The target is a universal stress protein from Pseudomonadota, and the binder is a nanobody (VHH), numbered sequentially along its chain.

Target sequence: MYKHILVPVDGSDLSTKSFREGVELAKAIGARVTAVSVVIASHAPRGAGTAMLGKHVLEDAAEEYLKGVAAIAREAGVAVETFYVVGDSPHEEIIAAAKARGCDLICMGSHGRSLLAGLFLGNEAASVITGCRIPVLIIR

Starting nanobody: QVQLVETGGGLVQPGGSLRLSCTASGFTLSKYATTWYRQAPGKQRELVAVIKPLGGRTNYTDSVRGRFTISRDNTKNMVYLQMNSLKPEDTAVYYCNVVGFDSWGQGTQVTVSS

Here is the predicted structure of the unmutated complex.
Amino acid sequence: MYKHILVPVDGSDLSTKSFREGVELAKAIGARVTAVSVVIASHAPRGAGTAMLGKHVLEDAAEEYLKGVAAIAREAGVAVETFYVVGDSPHEEIIAAAKARGCDLICMGSHGRSLLAGLFLGNEAASVITGCRIPVLIIR
Amino acid sequence: QVQLVETGGGLVQPGGSLRLSCTASGFTLSKYATTWYRQAPGKQRELVAVIKPLGGRTNYTDSVRGRFTISRDNTKNMVYLQMNSLKPEDTAVYYCNVVGFDSWGQGTQVTVSS
């Protein structure tokens, strides 16, 4: 039986759906949930002053998403912790977070949000599946 | 295995200074927000300072603002707490923690007394 579910979130509707489904599963089996958001610094707007302000905007957005999903879990009576991590490779950061926290299930959407409607966001789920042996529940 | 080790505590007179260090192994500190907490005997653990990964934004609890400085050395995978103008009420065990890890070190004792 799973005890600790990691749910990657990026502010998209699919990631919120995946979080809600992870919470429903956690409630049913008595597990706890951790939400993680991966912040990619290179996605910040460019320019000396603009680049620094853009990085702060990314952090603030991640914190806001995480507060929102934490409220969902608390309303459901499910133990929740949230954090964000800065990295260039979301799948690598997701796997590392799951291992570091002893998560035994990863619950994630089949794709994430696009910075520029990117065509490769579905590859993060595939990379998580192939990059570790932790079971993965895909929400479509 | 993720480990956080706090060092640099000690006995110091009021008005003195100490520099605490937090060393991480098994992960890269600079990717996460890092927080110093402290716990005095008989009291709850309280937040002291935080440093955020992007841009190095910092924040402090009011009782230490202007006296304590949190900083980071990414090349050494370390976070520091520079404590100046120490007062007896700063006496506590100090802990560093990374938001997102459910792991605490042993802490380092800071004692401020005459």

The site covers the target's strand from Glu81 to Val86, with helical stretches around Met52 to Glu63 and Glu93 to Arg101. All structures and binding outcomes here come from computation, not measurement. Each variant is compared with its parent, the best design up to that point.

## Variant 1: P53F

For P53F, predicted binding to the target is lower. This replaces a rigid CDR2 proline with a large aromatic residue. Neither design settles into a reliable pose, so contacts cannot explain the drop. The starting nanobody remains the parent.

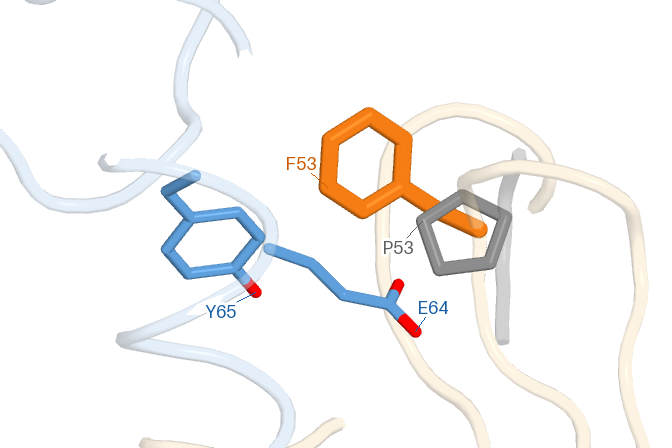
P53F near target Glu64 and Tyr65, with the old binder laid onto the new pose (old side chain gray, new orange, target residues blue). In every panel, a dashed line is a polar contact in that particular model; only those that persist from model to model count as bonds in the text.

## Variant 2: Y32F/T34M

With the parent as the baseline, Y32F/T34M greatly raises predicted affinity. A defined pose emerges, with Phe32 in CDR1 resting against target Phe83 and Val85, a natural hydrophobic match. Met34 makes no consistent target contact, though it could support the loop from within. The credit cannot be divided, and both mutations carry forward.

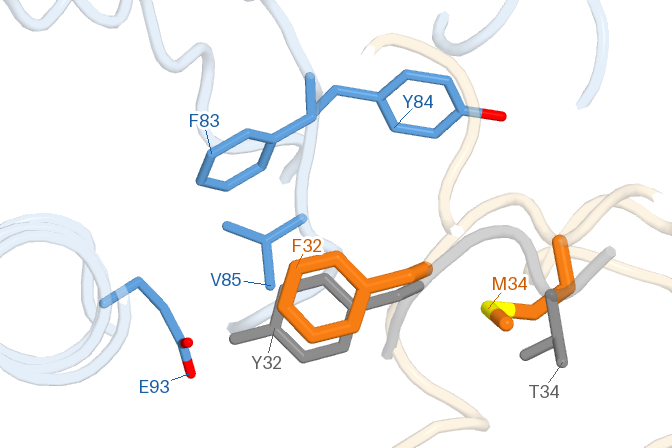
Y32F/T34M with target Phe83, Tyr84, Val85 and Glu93.

## Variant 3: G26M

With G26M, the modelled complex seems far more loosely bound. Gly26 in CDR1 only grazes target Ala100, and with methionine there the pose becomes uncertain. The contacts offer no clear reason, and the mutation is dropped.

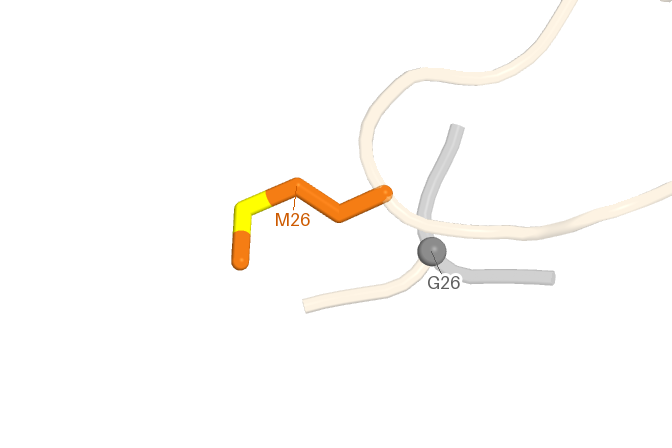
G26M laid onto the parent's pose, with no target residue close enough to draw.

## Variant 4: A33P/F101Y

If A33P/F101Y is tested, it should come out far behind the parent. Ala33 in CDR1 had sat against target Tyr84, and Phe101 in CDR3 against target Phe83 and Arg101. The variant has no reliable pose. Proline restricts the backbone and tyrosine adds a polar hydroxyl, so either could be responsible. Neither is kept.

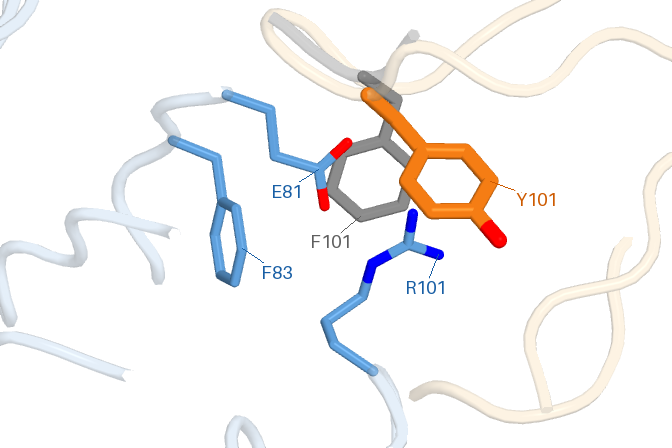
F101Y laid onto the parent's pose, with target Glu81, Phe83 and Arg101.

## Variant 5: V99M

With V99M, the binder is predicted to hold the target more firmly. Val99 in CDR3 only brushes target Thr82 and Phe83, whereas Met99 lies against target Glu63. The longer, flexible side chain probably reaches surface that valine cannot. This becomes the parent.

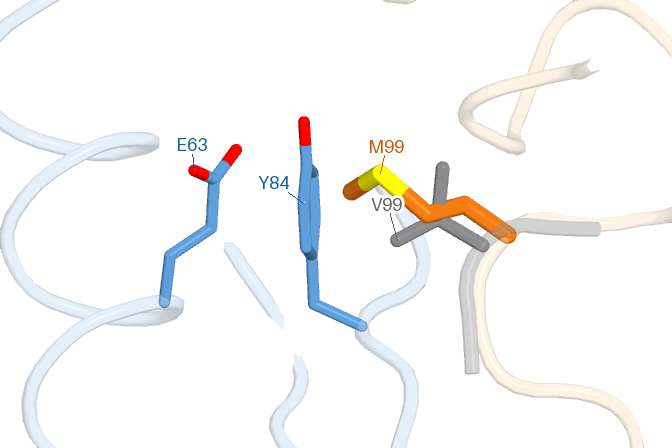
V99M with target Glu63 and Tyr84.

## Variant 6: F101Y

Here F101Y is examined alone, and predicted binding is sharply diminished. The ring keeps its contact with target Arg101 but trades target Phe83 for Ala100. Binder Gly100 gains a backbone hydrogen bond to target Arg101, yet three interactions disappear: binder Ala33 with Tyr84, Met99 with Glu63, and the Asp102 hydrogen bond to the Glu81 backbone region. The hydroxyl apparently fits poorly and disturbs the wider interface, so Phe101 stays.

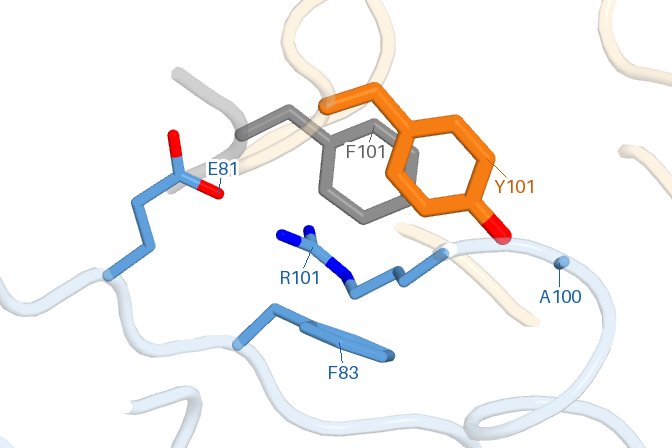
F101Y with target Glu81, Phe83, Ala100 and Arg101.

## Variant 7: P53L/L54R

For P53L/L54R, predicted binding is much lower. In the parent's CDR2, Pro53 nestles against target Tyr84 and Val86. Leu54 contacts target Lys55, Glu59 and Val86, with a backbone hydrogen bond to Glu59. The variant loses its defined pose, perhaps through a change in loop shape or a charge placed in a snug spot. The pair is discarded.

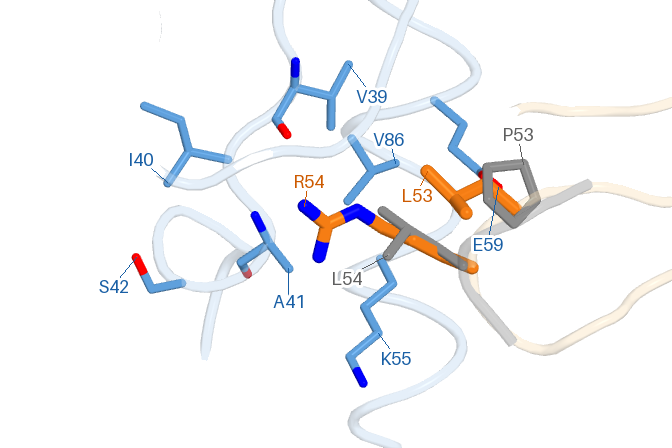
P53L/L54R laid onto the parent's pose, with target residues including Val39, Lys55, Glu59 and Val86.

## Variant 8: F32R/D102E

Against the parent, F32R/D102E greatly lowers predicted affinity, leaving no dependable pose. Arginine brings a charge to where Phe32 covered target Phe83 and Val85. Glutamate lengthens Asp102 in CDR3, which had a backbone hydrogen bond with target Glu81. The first looks like the harsher change, but they are not tested separately. The parent stands.

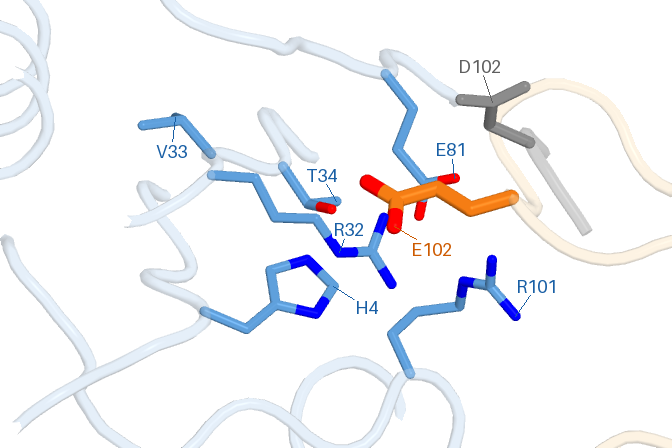
D102E laid onto the parent's pose, with target residues including Arg32, Glu81 and Arg101.

## Variant 9: G100L

With G100L, the modelled complex seems much more loosely bound. Gly100 in CDR3 makes only glancing contact with target Glu81 and Thr82, and leucine leaves the pose unresolved. There may be no room for a side chain, or the loop may need glycine's backbone freedom. Glycine stays.

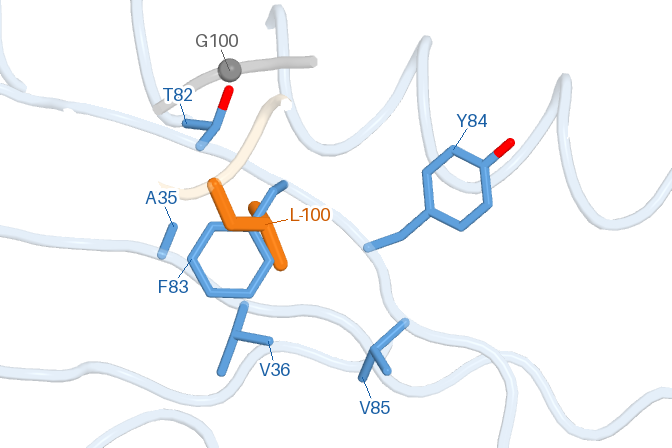
G100L laid onto the parent's pose, with target residues including Thr82, Phe83 and Tyr84.

## Variant 10: G100K

If G100K is tested, it should also fall far behind the parent. Lysine might in principle pair with target Glu81, which the glycine skims, but no reliable pose forms. Since greasy and charged replacements fare alike, size or backbone geometry is the likelier problem. The parent is unchanged.

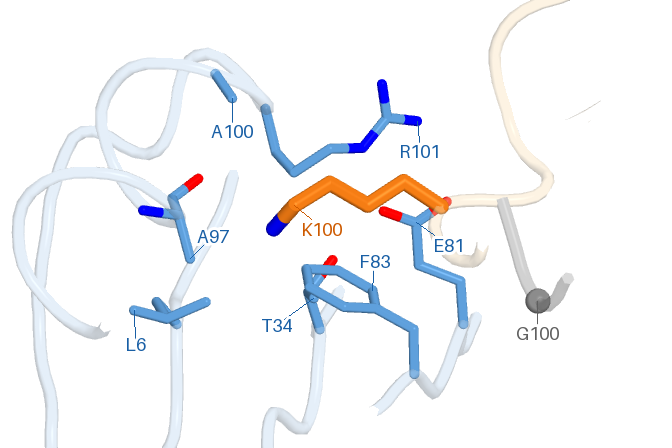
G100K laid onto the parent's pose, with target residues including Glu81, Phe83 and Arg101.

## Variant 11: G55N

With G55N, the binder is expected to grip the target more firmly. Gly55 in CDR2 hardly reaches target Met52, while Asn55 contacts both Met52 and His56 and hydrogen bonds to the histidine. Asparagine tolerates many glycine-like turn conformations, so it plausibly adds these contacts without straining the loop.

Elsewhere, binder Gln1 now meets target Arg101 and Gly102, and binder Val2 forms a backbone-to-backbone hydrogen bond with target Ala100. G55N carries forward.

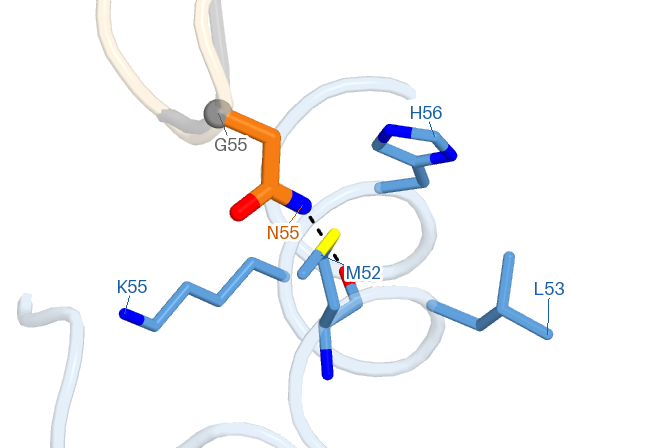
G55N with target Met52, Leu53, Lys55 and His56.

## Variant 12: G26M/F32Y

Here G26M/F32Y is examined, and predicted binding is enhanced. Position 26 has no lasting target contact before or after, and Tyr32 covers target Phe83 and Val85 just as phenylalanine did. These contacts do not explain the gain, but the pair becomes the parent.

Position 32 is now back to its starting residue, so a good pose does not require phenylalanine. The contrast with variant 3 also suggests that the effect of G26M depends on the surrounding sequence.

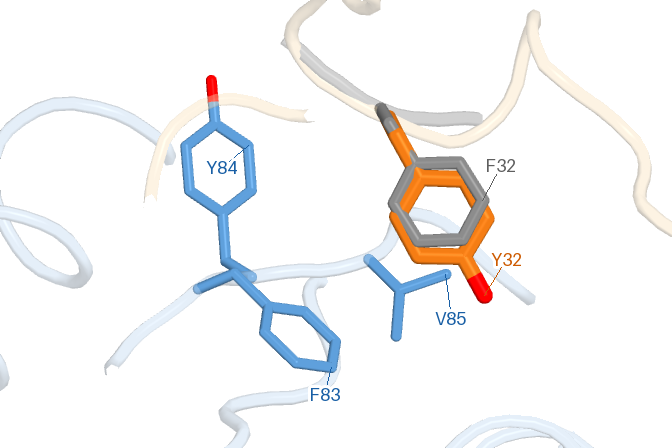
F32Y with target Phe83, Tyr84 and Val85.

## Variant 13: P53I

For P53I, predicted binding is far lower. Pro53 had fitted against target Tyr84 and Val86, but isoleucine finds no stable contact and the pose shifts. Binder Ala33 leaves target Tyr84, and binder Arg57 loses its salt bridge to target Glu59. Hydrophobicity alone seems insufficient, so proline is retained.

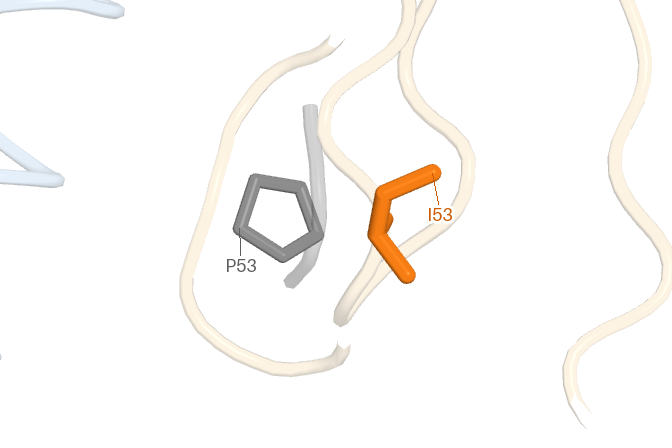
P53I with the old binder laid onto the new pose and no target residue close enough to draw.

## Variant 14: F27V/R57F

Relative to the parent, F27V/R57F lowers predicted affinity. Phe27 in CDR1 leans on target Ala100, which valine scarcely reaches. Arg57 in CDR2 lies against target His56 and forms salt bridges with Glu59 and Asp60, whereas Phe57 keeps no regular contact.

Binder Asp102 also loses its salt bridge to target Arg101 and moves off the like-charged Glu81. Removing a positive charge from an acidic patch is a plausible cost, though it is not isolated here. Both mutations are dropped.

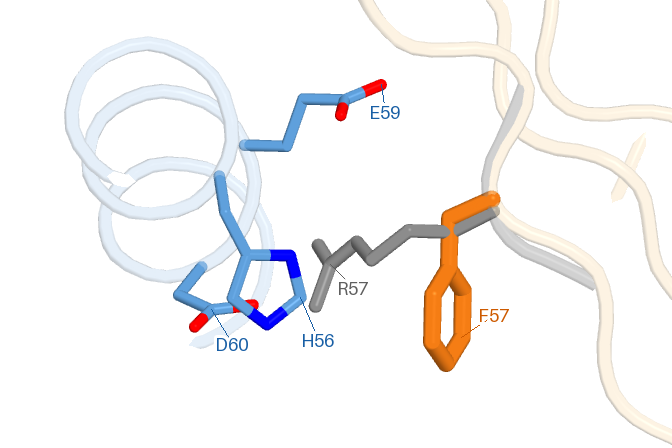
R57F with target His56, Glu59 and Asp60.

## Variant 15: Y32V

With Y32V, the modelled complex seems more loosely bound. Valine still touches target Phe83 and Val85, and binder Val98 picks up Phe83. However, the salt bridges from binder Arg57 to target Glu59 and from binder Asp102 to target Arg101 are lost. A broad ring may seat the nanobody better than a short branched side chain. Tyr32 stays.

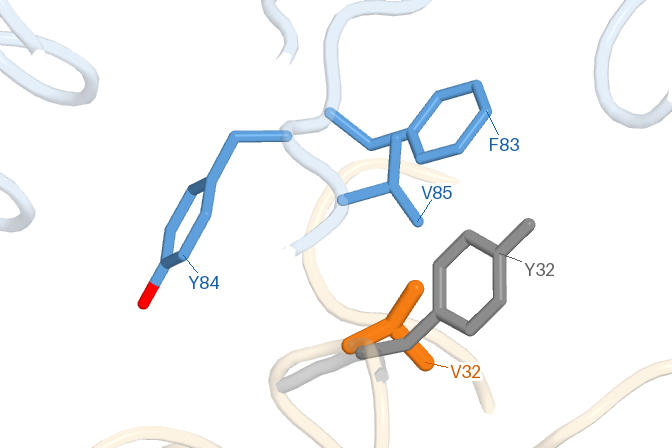
Y32V with target Phe83, Tyr84 and Val85.

## Variant 16: F27V/F101W

If F27V/F101W is tested, it should come out about level with the parent. Val27 again has only faint contact with target Ala100, while Trp101 keeps target Phe83 and Arg101 and extends to Ala100. Both changes may be neutral, or one may offset the other. Either way, this position can accommodate a larger ring, so bulk alone is unlikely to explain the tyrosine result. The parent is kept.

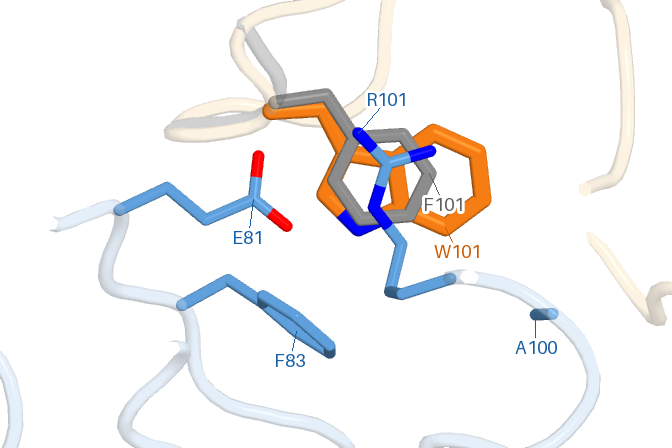
F101W with target Glu81, Phe83, Ala100 and Arg101.

## Variant 17: P53F

With P53F in this background, the binder is predicted to hold the target much less firmly. Phe53 touches target Val86 and makes a backbone hydrogen bond with Glu59, but gives up proline's contact with Tyr84. Binder Met99 picks up Tyr84, while binder Leu54 loses Val86. Proline's compact ring and fixed backbone probably position CDR2 in a way the replacements cannot. The mutation is not kept.

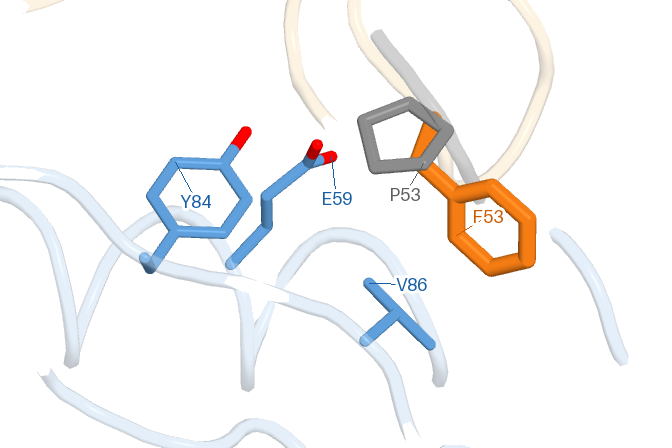
P53F with target Glu59, Tyr84 and Val86.

## What this target wants

The best design is variant 12, which carries G26M/T34M/G55N/V99M relative to the start. It has a well-defined modelled interface and far stronger predicted binding.

Final nanobody: QVQLVETGGGLVQPGGSLRLSCTASMFTLSKYAMTWYRQAPGKQRELVAVIKPLNGRTNYTDSVRGRFTISRDNTKNMVYLQMNSLKPEDTAVYYCNVMGFDSWGQGTQVTVSS

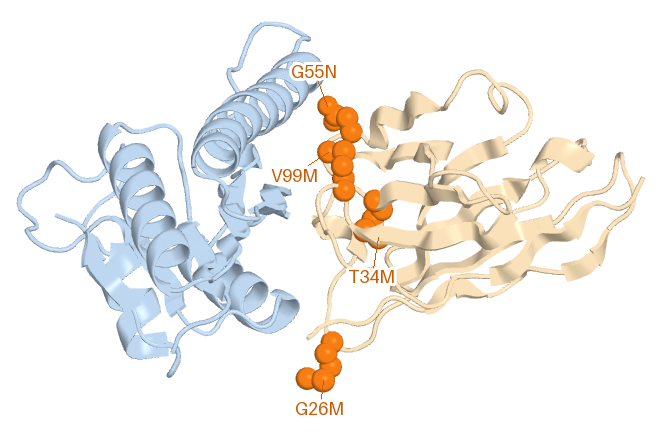
The final complex, with the target pale blue, the binder pale orange and side chains that differ from the start as orange spheres.

The predictions favor close, largely hydrophobic coverage of the target strand from Phe83 to Val86. That means an aromatic ring at binder position 32, phenylalanine or possibly tryptophan at 101, and proline at 53. Binder Ala33 and Leu54 complete this core, although neither is varied alone.

Around the core, the models favor complementary charges. Binder Arg57 pairs with target Glu59 and Asp60, Lys52 with Glu63, Lys31 with Glu93, and Asp102 with Arg32 and Arg101. Binder Lys31 and Val2 also form backbone hydrogen bonds with target Val86 and Ala100, respectively. These roles rest mostly on the modelled structure.

Asparagine at binder position 55 and methionine at 99 each improve predicted binding on their own, although the final model retains neither the former's hydrogen bond to target His56 nor the latter's contact with target Glu63. The methionines at binder positions 26 and 34 belong to the favored design, but their individual value is unresolved.

The predictions argue against replacing binder Pro53, putting a large side chain on Gly100, adding a hydroxyl to Phe101 or shrinking the ring at position 32. More tentatively, they also argue against removing the charge at position 57.